# Reshaping a nanobody for an Orrella marina HPt domain

The starting design is a 113-residue nanobody that sits against the helices of an HPt domain-containing protein from Orrella marina. All structures here are computed, and every verdict on binding comes from assessing those models rather than from measurement.

Target sequence: MAIPAGSNMTQGIIDRSALLHTAGEDHELGIELLEIFVRTFAQDIETLATAIQADDIQGARHILHRLKGSLQILGVHHVAVRIDRISESLYAPIAVEQARSLKDLFEYFQAIMDDATSILDAGTL

Starting nanobody: QVQLVESGGGLVQPGRSLRLSCAASGYNIRFSAMAWYRQAPGKQRELVASISFTGSTNYADSVKGRFTISRDNGKNTVYLQMNSLKPEDTAVYYCNVNGWLYWGQGTQVTVSS

Folding the sequences together gives this model.
Amino acid sequence: MAIPAGSNMTQGIIDRSALLHTAGEDHELGIELLEIFVRTFAQDIETLATAIQADDIQGARHILHRLKGSLQILGVHHVAVRIDRISESLYAPIAVEQARSLKDLFEYFQAIMDDATSILDAGTL
Amino acid sequence: QVQLVESGGGLVQPGRSLRLSCAASGYNIRFSAMAWYRQAPGKQRELVASISFTGSTNYADSVKGRFTISRDNGKNTVYLQMNSLKPEDTAVYYCNVNGWLYWGQGTQVTVSS
């Protein structure tokens, strides 16, 4: 692995200060909120993927708005902007017409989940 | 790059069993739904089984009670145990992430006398 020690592309995605602010500066609560985020976000990603496969435009928009809200709480604003652009341009067949943008978005989601998991594994904010 | 590699297919007699494996690389399956689809000659690709990130499963009616999907997140691998195989199970079986996102190359299963 050529990646320098202590460097990880996923570590800086989540704004730890924003999460801690949401938790009222309570570090244990911050970790608990992040655990809830990981589970809820993963479920929303699955629901989004299902809506995309079914060409359910309104369902996909609904889940995208939920994902955006979750990301804004974590200070992940760059991905939230991408969500807005994708949501506004959805049309069937979704998986075909927006394939590249959606694959990029899901890869961002995976990177965010990896960052969250790394924080949880460390047990500290 | 993300790769899904299926294995375990082959030619078997009716009533026998096979176990398919799908090893993922370049992608951590821990927080993703995983699925097996199949496509018989001249037919549309169809969902066979799916497993959510929490372990909840869903099966096509034609395979319920005979097939079992499972996952081993530590090995980054998903499995399909296929028991009591029938000629109508003959197809190329594909592994999939989240219903559309990534697909494997497929593994042939042939059930014939």
């Amino acid at each position: 692995m050529a990646i320098p020690a202590g460097s990880n592309m996923t570590q800086g995605i989540i704004d730890r200060s924003a999460l801690l602010h949401t938790a009222g500066e309570d570090h244990e609560l911050g970790i608990e909120l992040l655990e809830i985020f990981v589970r809820t976000f993963a479920q929303d990603i699955e629901t989004l993927a299902t809506a995309i496969q079914a060409d359910d435009i309104q369902g996909a928009r609904h889940i995208l708005h939920r994902l955006k809200g979750s990301l804004q709480i974590l200070g992940v604003h760059h991905v939230a902007v991408r969500i807005d652009r994708i949501s506004e341009s959805l049309y069937a067949p979704i998986a075909v017409e927006q394939a590249r943008s959606l694959k990029d978005l899901f890869e961002y989601f995976q990177a965010i989940m990896d960052d969250a998991t790394s924080i949880l594994d460390a047990g500290t904010l | 790059q993300v790769q899904l590699v299926e294995s375990g297919g082959g030619l078997v007699q009716p009533g026998r069993s096979l176990r398919l494996s799908c090893a993922a690389s370049g992608y951590n399956i821990r927080f993703s739904a995983m699925a097996w689809y199949r496509q018989a000659p001249g037919k549309q690709r169809e969902l066979v089984a799916s497993i959510s990130f929490t372990g909840s499963t869903n099966y096509a009616d034609s395979v319920k009670g005979r097939f079992t999907i499972s996952r081993d997140n530590g090995k980054n691998t998903v499995y399909l145990q296929m028991n009591s195989l029938k000629p109508e199970d003959t197809a190329v079986y594909y592994c999939n992430v989240n219903g559309w996102l990534y697909w494997g190359q497929g593994t042939q299963v042939t059930v014939s006398s």

Numbering runs sequentially along each chain, without an antibody scheme. The nanobody's CDR1 reaches target V38, A42, E46, Q110 and M113, while CDR2 covers R39, A42, Q43 and E46. CDR3 spans the target surface from A49 and Q53 to F106 and E107. Replacements are always in the nanobody, and each design is compared with its parent, the best so far.

## Design 1

Problem: Y102 in CDR3 hydrogen-bonds to target E107. Should I prioritize Y102K when choosing binders to make?

Solution: No, predicted binding falls, and the parent stays. The model cannot place the variant reliably. Lysine could in principle pair with glutamate, but apparently cannot stand in for tyrosine's ring and hydroxyl.

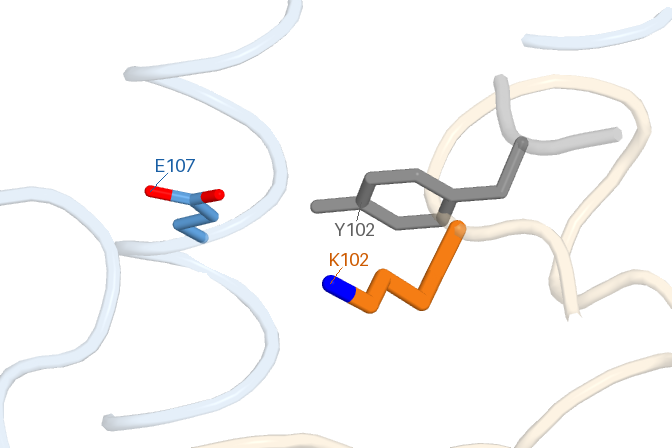
Y102K beside target E107, with the old side chain gray, the new one orange and target residues blue. These views use one predicted model apiece and draw its polar contacts as dashes; some don't hold up in repeat predictions, and the text doesn't count them.

## Design 2

Problem: F53 in CDR2 rests against target R39, A42, Q43 and E46, with a backbone hydrogen bond to E46. Does F53L make a weaker binder?

Solution: No, predicted binding is about the same, and the parent stays. Leucine keeps only the E46 contacts, including the backbone bond, and nanobody F31 loses target V38. The ring's wider coverage seems dispensable.

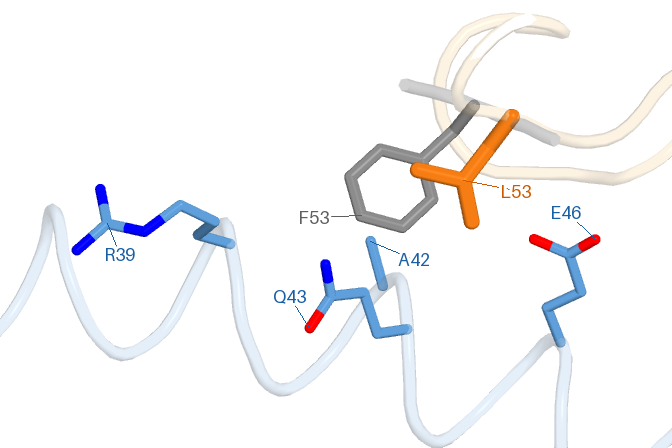
F53L with target R39, A42, Q43 and E46.

## Design 3

Problem: F53 covers the patch around target E46, and N98 in CDR3 touches target A49. Is complex formation favoured or disfavoured by F53N/N98K?

Solution: Strongly disfavoured in the prediction, so both are dropped. No dependable binding arrangement emerges, and this design alone cannot separate the two effects.

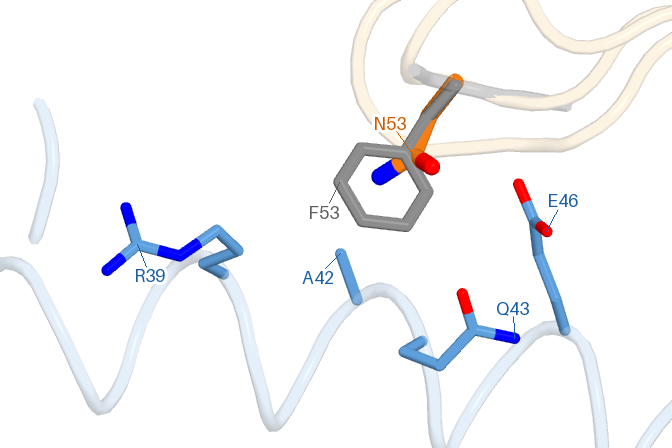
F53N, laid onto the parent's pose, with target R39, A42, Q43 and E46.

## Design 4

Problem: Y27 in CDR1 lies against target Q110. Is Y27D a help, a hindrance or neither?

Solution: A predicted hindrance, and it is dropped. The nanobody's placement becomes uncertain. Aspartate probably offers too little surface, and its charge may be unwelcome near target E107.

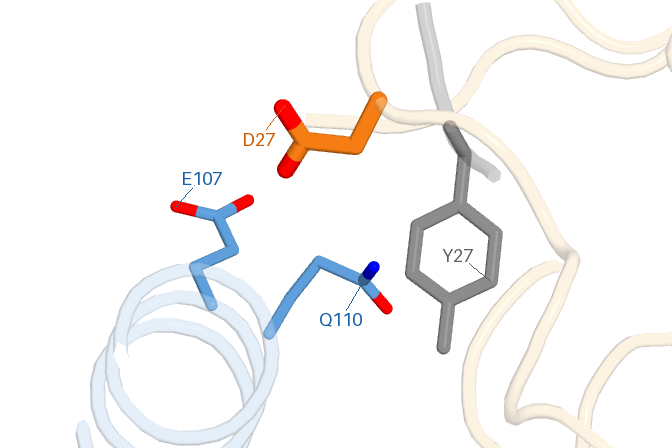
Y27D with target E107 and Q110.

## Design 5

Problem: Y27F removes the hydroxyl from the ring touching target Q110. Should I prioritize it?

Solution: There is no particular reason to, as predicted binding is essentially unchanged. The parent stays. F27 still meets Q110, suggesting that the ring matters more than the hydroxyl. Elsewhere, nanobody R30 gains a salt bridge to target D121 and W100 reaches target K103, while N98 and W100 lose target A49.

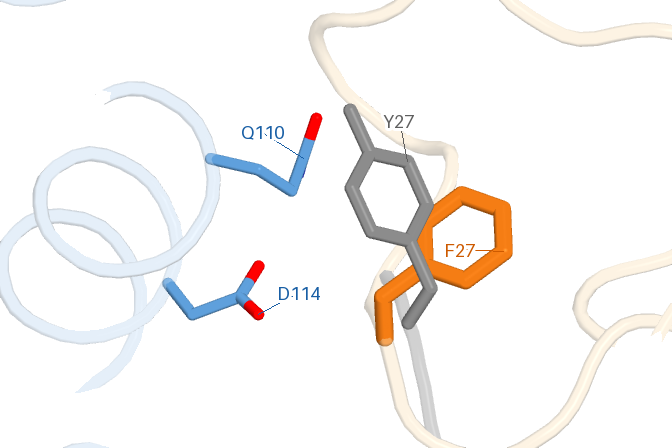
Y27F with target Q110 and D114, the parent laid onto the new pose.

## Design 6

Problem: L101 in CDR3 nestles against target K103 and F106. Does L101R make a weaker binder?

Solution: Yes, a far weaker one by prediction, and it is dropped. The model finds no convincing fit. Leucine likely suits the phenyl ring and the lysine's hydrocarbon stem, whereas arginine brings positive charge beside positive charge.

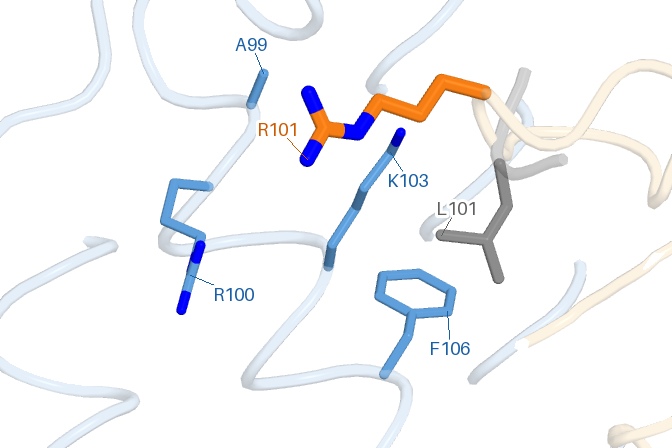
L101R, laid onto the parent's pose, with target A99, R100, K103 and F106.

## Design 7

Problem: N98 touches target A49. Is complex formation favoured or disfavoured by N98K alone?

Solution: Strongly disfavoured, the model predicts, so the parent stays. No reliable pose appears, perhaps because a long, charged side chain cannot fit beside A49. This replacement could account for design 3, leaving the effect of F53N unknown.

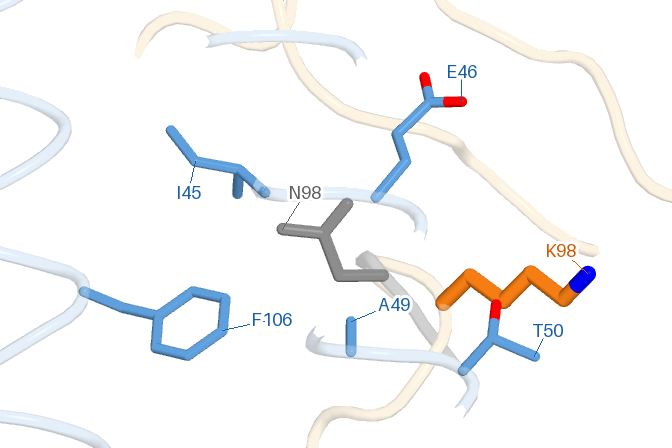
N98K, laid onto the parent's pose, with target I45, E46, A49, T50 and F106.

## Design 8

Problem: In CDR1, R30 only grazes target T117, while F31 contacts target V38, A42 and M113. What is the verdict on R30M/F31G?

Solution: A large predicted hindrance, and both are dropped. The docking becomes uncertain. Glycine would uncover a hydrophobic patch and loosen the loop, a plausible cause, although neither replacement is tested alone.

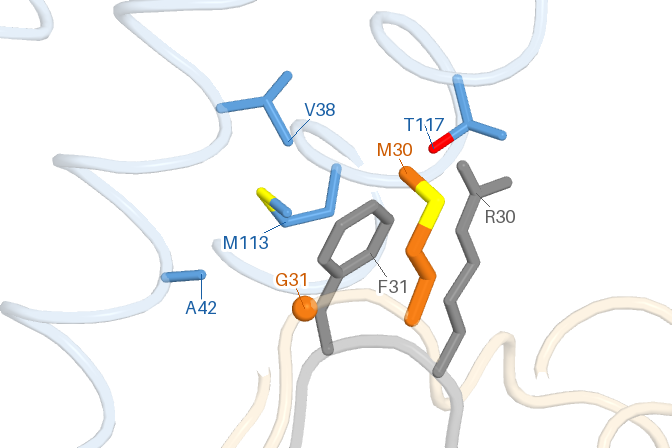
R30M/F31G with target V38, A42, M113 and T117.

## Design 9

Problem: F53 lies over target R39, A42, Q43 and E46. W100 in CDR3 sits among target A49, I52, Q53, A95, L102 and F106, hydrogen-bonding to the A49 backbone. Should I prioritize F53H/W100F?

Solution: Yes, predicted binding rises, and this becomes the parent. H53 gives up R39 but adds a hydrogen bond to E46 alongside the backbone one. F100 loses Q53 and the bond to A49 while keeping the hydrophobic contacts. Histidine may suit the acidic neighbour and phenylalanine the nonpolar pocket, but the gain cannot be assigned to either.

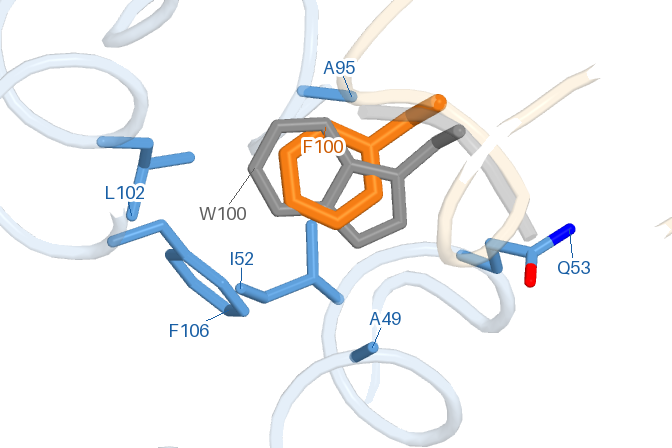
W100F with target A49, I52, Q53, A95, L102 and F106.

## Design 10

Problem: F100 occupies that pocket, and Y102 now touches target K103 as well as bonding to E107. Does F100H/Y102T make a weaker binder?

Solution: Yes, predicted binding falls sharply, and both are dropped. The variant has no trustworthy placement. Histidine may be too polar for the pocket and threonine too short to reach E107, but their effects are not separated.

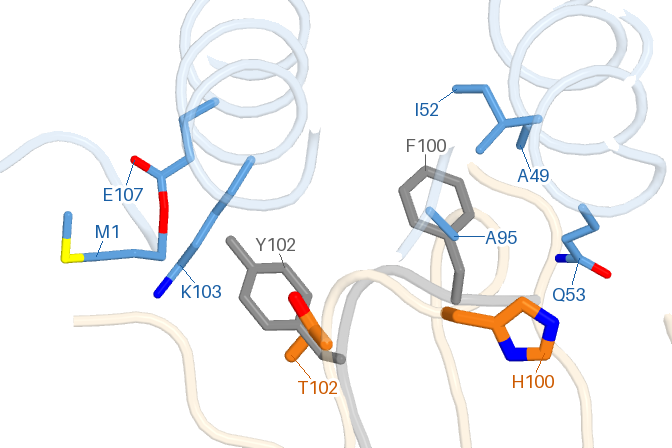
F100H/Y102T with target M1, A49, I52, Q53, A95, K103 and E107.

## Design 11

Problem: Y102 meets target K103 and E107 in the current parent. Is complex formation favoured or disfavoured by Y102K in this setting?

Solution: It is predicted to be strongly disfavoured, so tyrosine stays. K102 makes no lasting contact with the target. A flexible lysine probably cannot hold the ring's place, and target K103 may repel it.

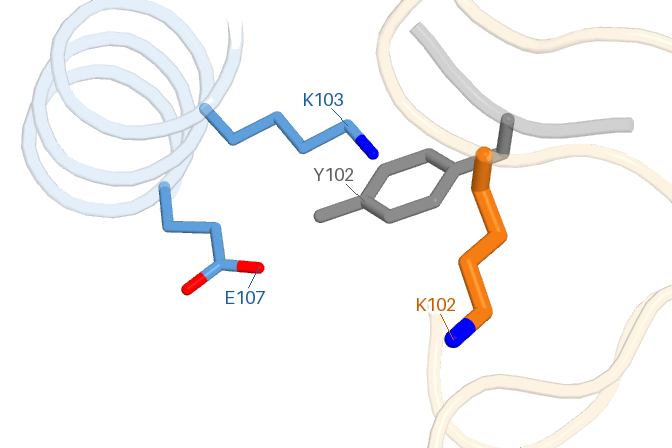
Y102K with target K103 and E107.

## Design 12

Problem: R30 brushes target T117, and L101 contacts target K103 and F106. Does R30N/L101Q help, hinder or do neither?

Solution: It greatly hinders predicted binding and is dropped. N30 has no persistent contact, and Q101 keeps only F106. Nanobody N98 gains target F106, but F100 loses target A49 and A95. A polar residue at 101 may unsettle its neighbour in the pocket, though R30N could also contribute.

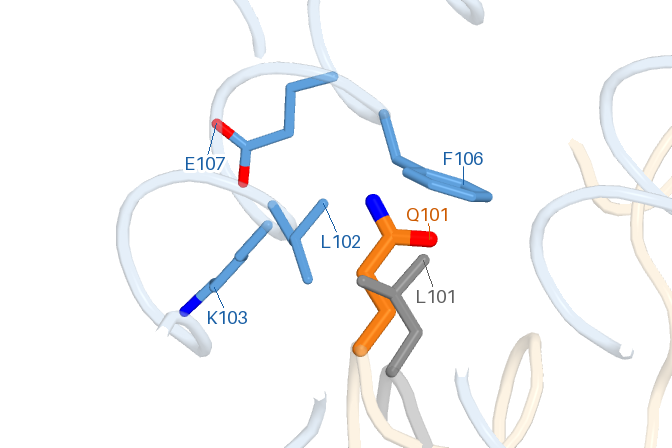
L101Q with target L102, K103, F106 and E107.

## Design 13

Problem: G99 in CDR3 makes a backbone hydrogen bond to target Q53. Should I prioritize G99Y?

Solution: Yes, binding is expected to rise, and this becomes the parent. Y99 rests against Q53 in place of the backbone bond. The ring probably covers surface that glycine leaves bare, and may also steady the loop.

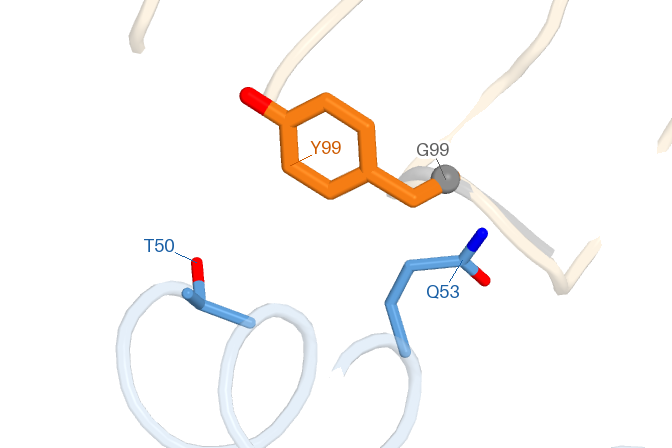
G99Y with target T50 and Q53.

## Design 14

Problem: Y27 touches target Q110. Does Y27W make a weaker binder?

Solution: No, a stronger one in the prediction, and it is carried forward. W27 spreads across target F106, E107 and Q110, and nanobody N28 gains a backbone hydrogen bond to Q110. Aromatic area seems to matter here: aspartate loses ground, phenylalanine matches tyrosine, and tryptophan reaches further.

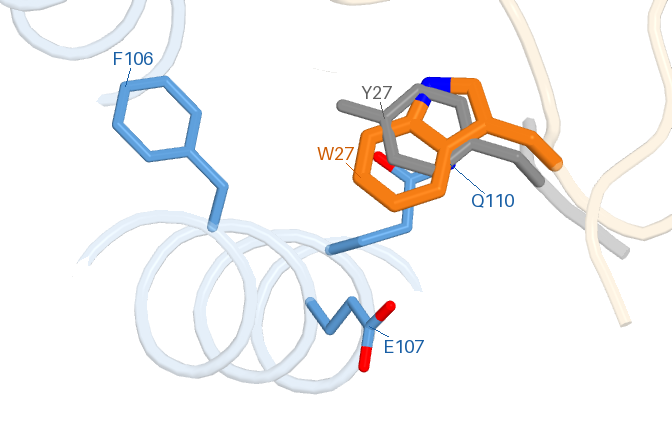
Y27W with target F106, E107 and Q110.

## Design 15

Problem: N98 still sits against target A49. Is complex formation favoured or disfavoured by N98R?

Solution: Strongly disfavoured in the model, so asparagine stays. The pose is again unresolved. As with lysine, the likely trouble is a long, positive side chain in a confined space.

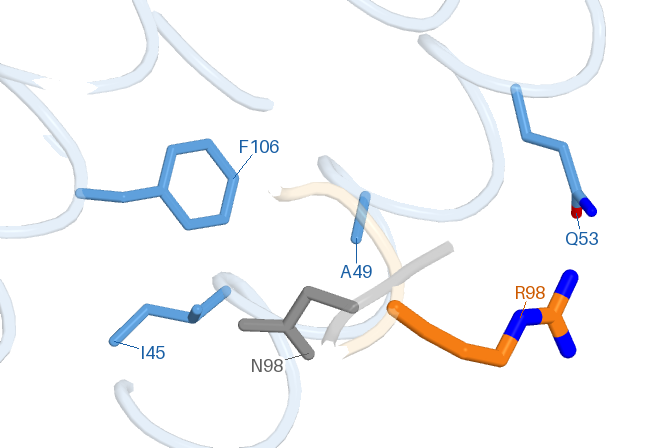
N98R, laid onto the parent's pose, with target I45, A49, Q53 and F106.

## Design 16

Problem: H53 touches target A42 and Q43 and hydrogen-bonds to E46 through both side chain and backbone. Is H53W a help, a hindrance or neither?

Solution: Neither, really: predicted binding is about level, and the parent stays. W53 contacts R39, A42 and E46, keeps the backbone bond, and trades the side-chain bond to E46 for one to Q43. These changes may offset each other at a tolerant position.

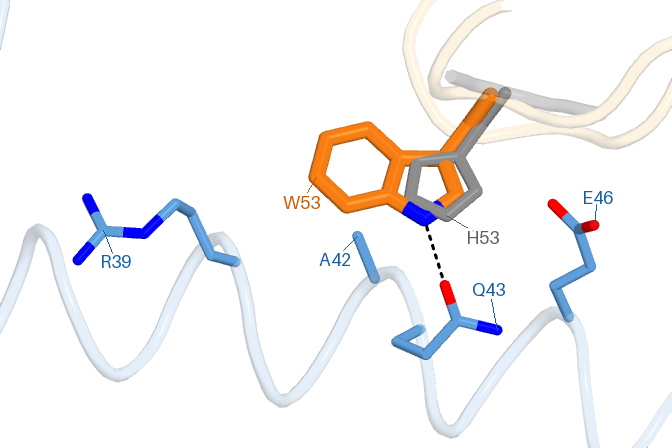
H53W with target R39, A42, Q43 and E46.

## The resulting nanobody

The best is design 14, which carries Y27W/F53H/G99Y/W100F. It is predicted to bind far better than the start, with a confidently modelled interface. In that model, nanobody Y99 also touches target A49, and framework Y37 hydrogen-bonds to target Q53.

Final sequence: QVQLVESGGGLVQPGRSLRLSCAASGWNIRFSAMAWYRQAPGKQRELVASISHTGSTNYADSVKGRFTISRDNGKNTVYLQMNSLKPEDTAVYYCNVNYFLYWGQGTQVTVSS

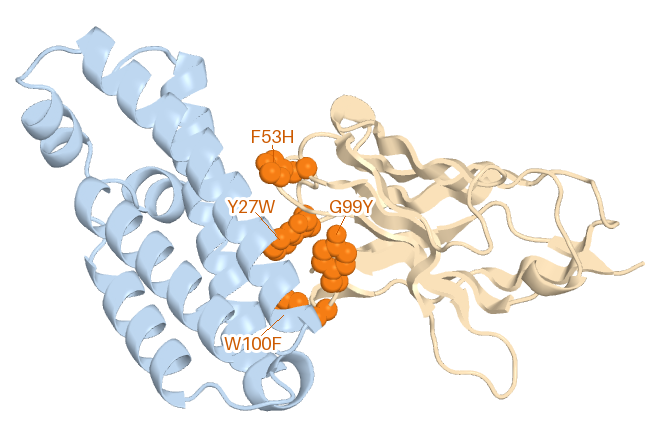
The whole final complex, with the target pale blue, the nanobody pale orange and side chains that differ from the start as orange spheres.

## What this target wants

The predictions favor a hydrophobic CDR3 core, with F100 in the pocket formed by target A49, I52, A95, L102 and F106, and L101 against target K103 and F106. Around it they favor aromatic side chains: Y99 over target Q53, Y102 bonded to target E107, and a broad W27 across target F106, E107 and Q110. F31 is worth keeping over target V38, A42 and M113, though it is only replaced as part of a pair.

Position 98 appears to need a compact residue such as asparagine. Position 53 is more forgiving, with leucine matching phenylalanine and tryptophan matching histidine, each keeping the backbone bond to target E46.

The predictions argue against lysine or arginine at 98, arginine at 101, lysine at 102 and aspartate at 27. Paired replacements also counsel caution about removing the ring at 31, making 100 or 101 polar, or shortening 102.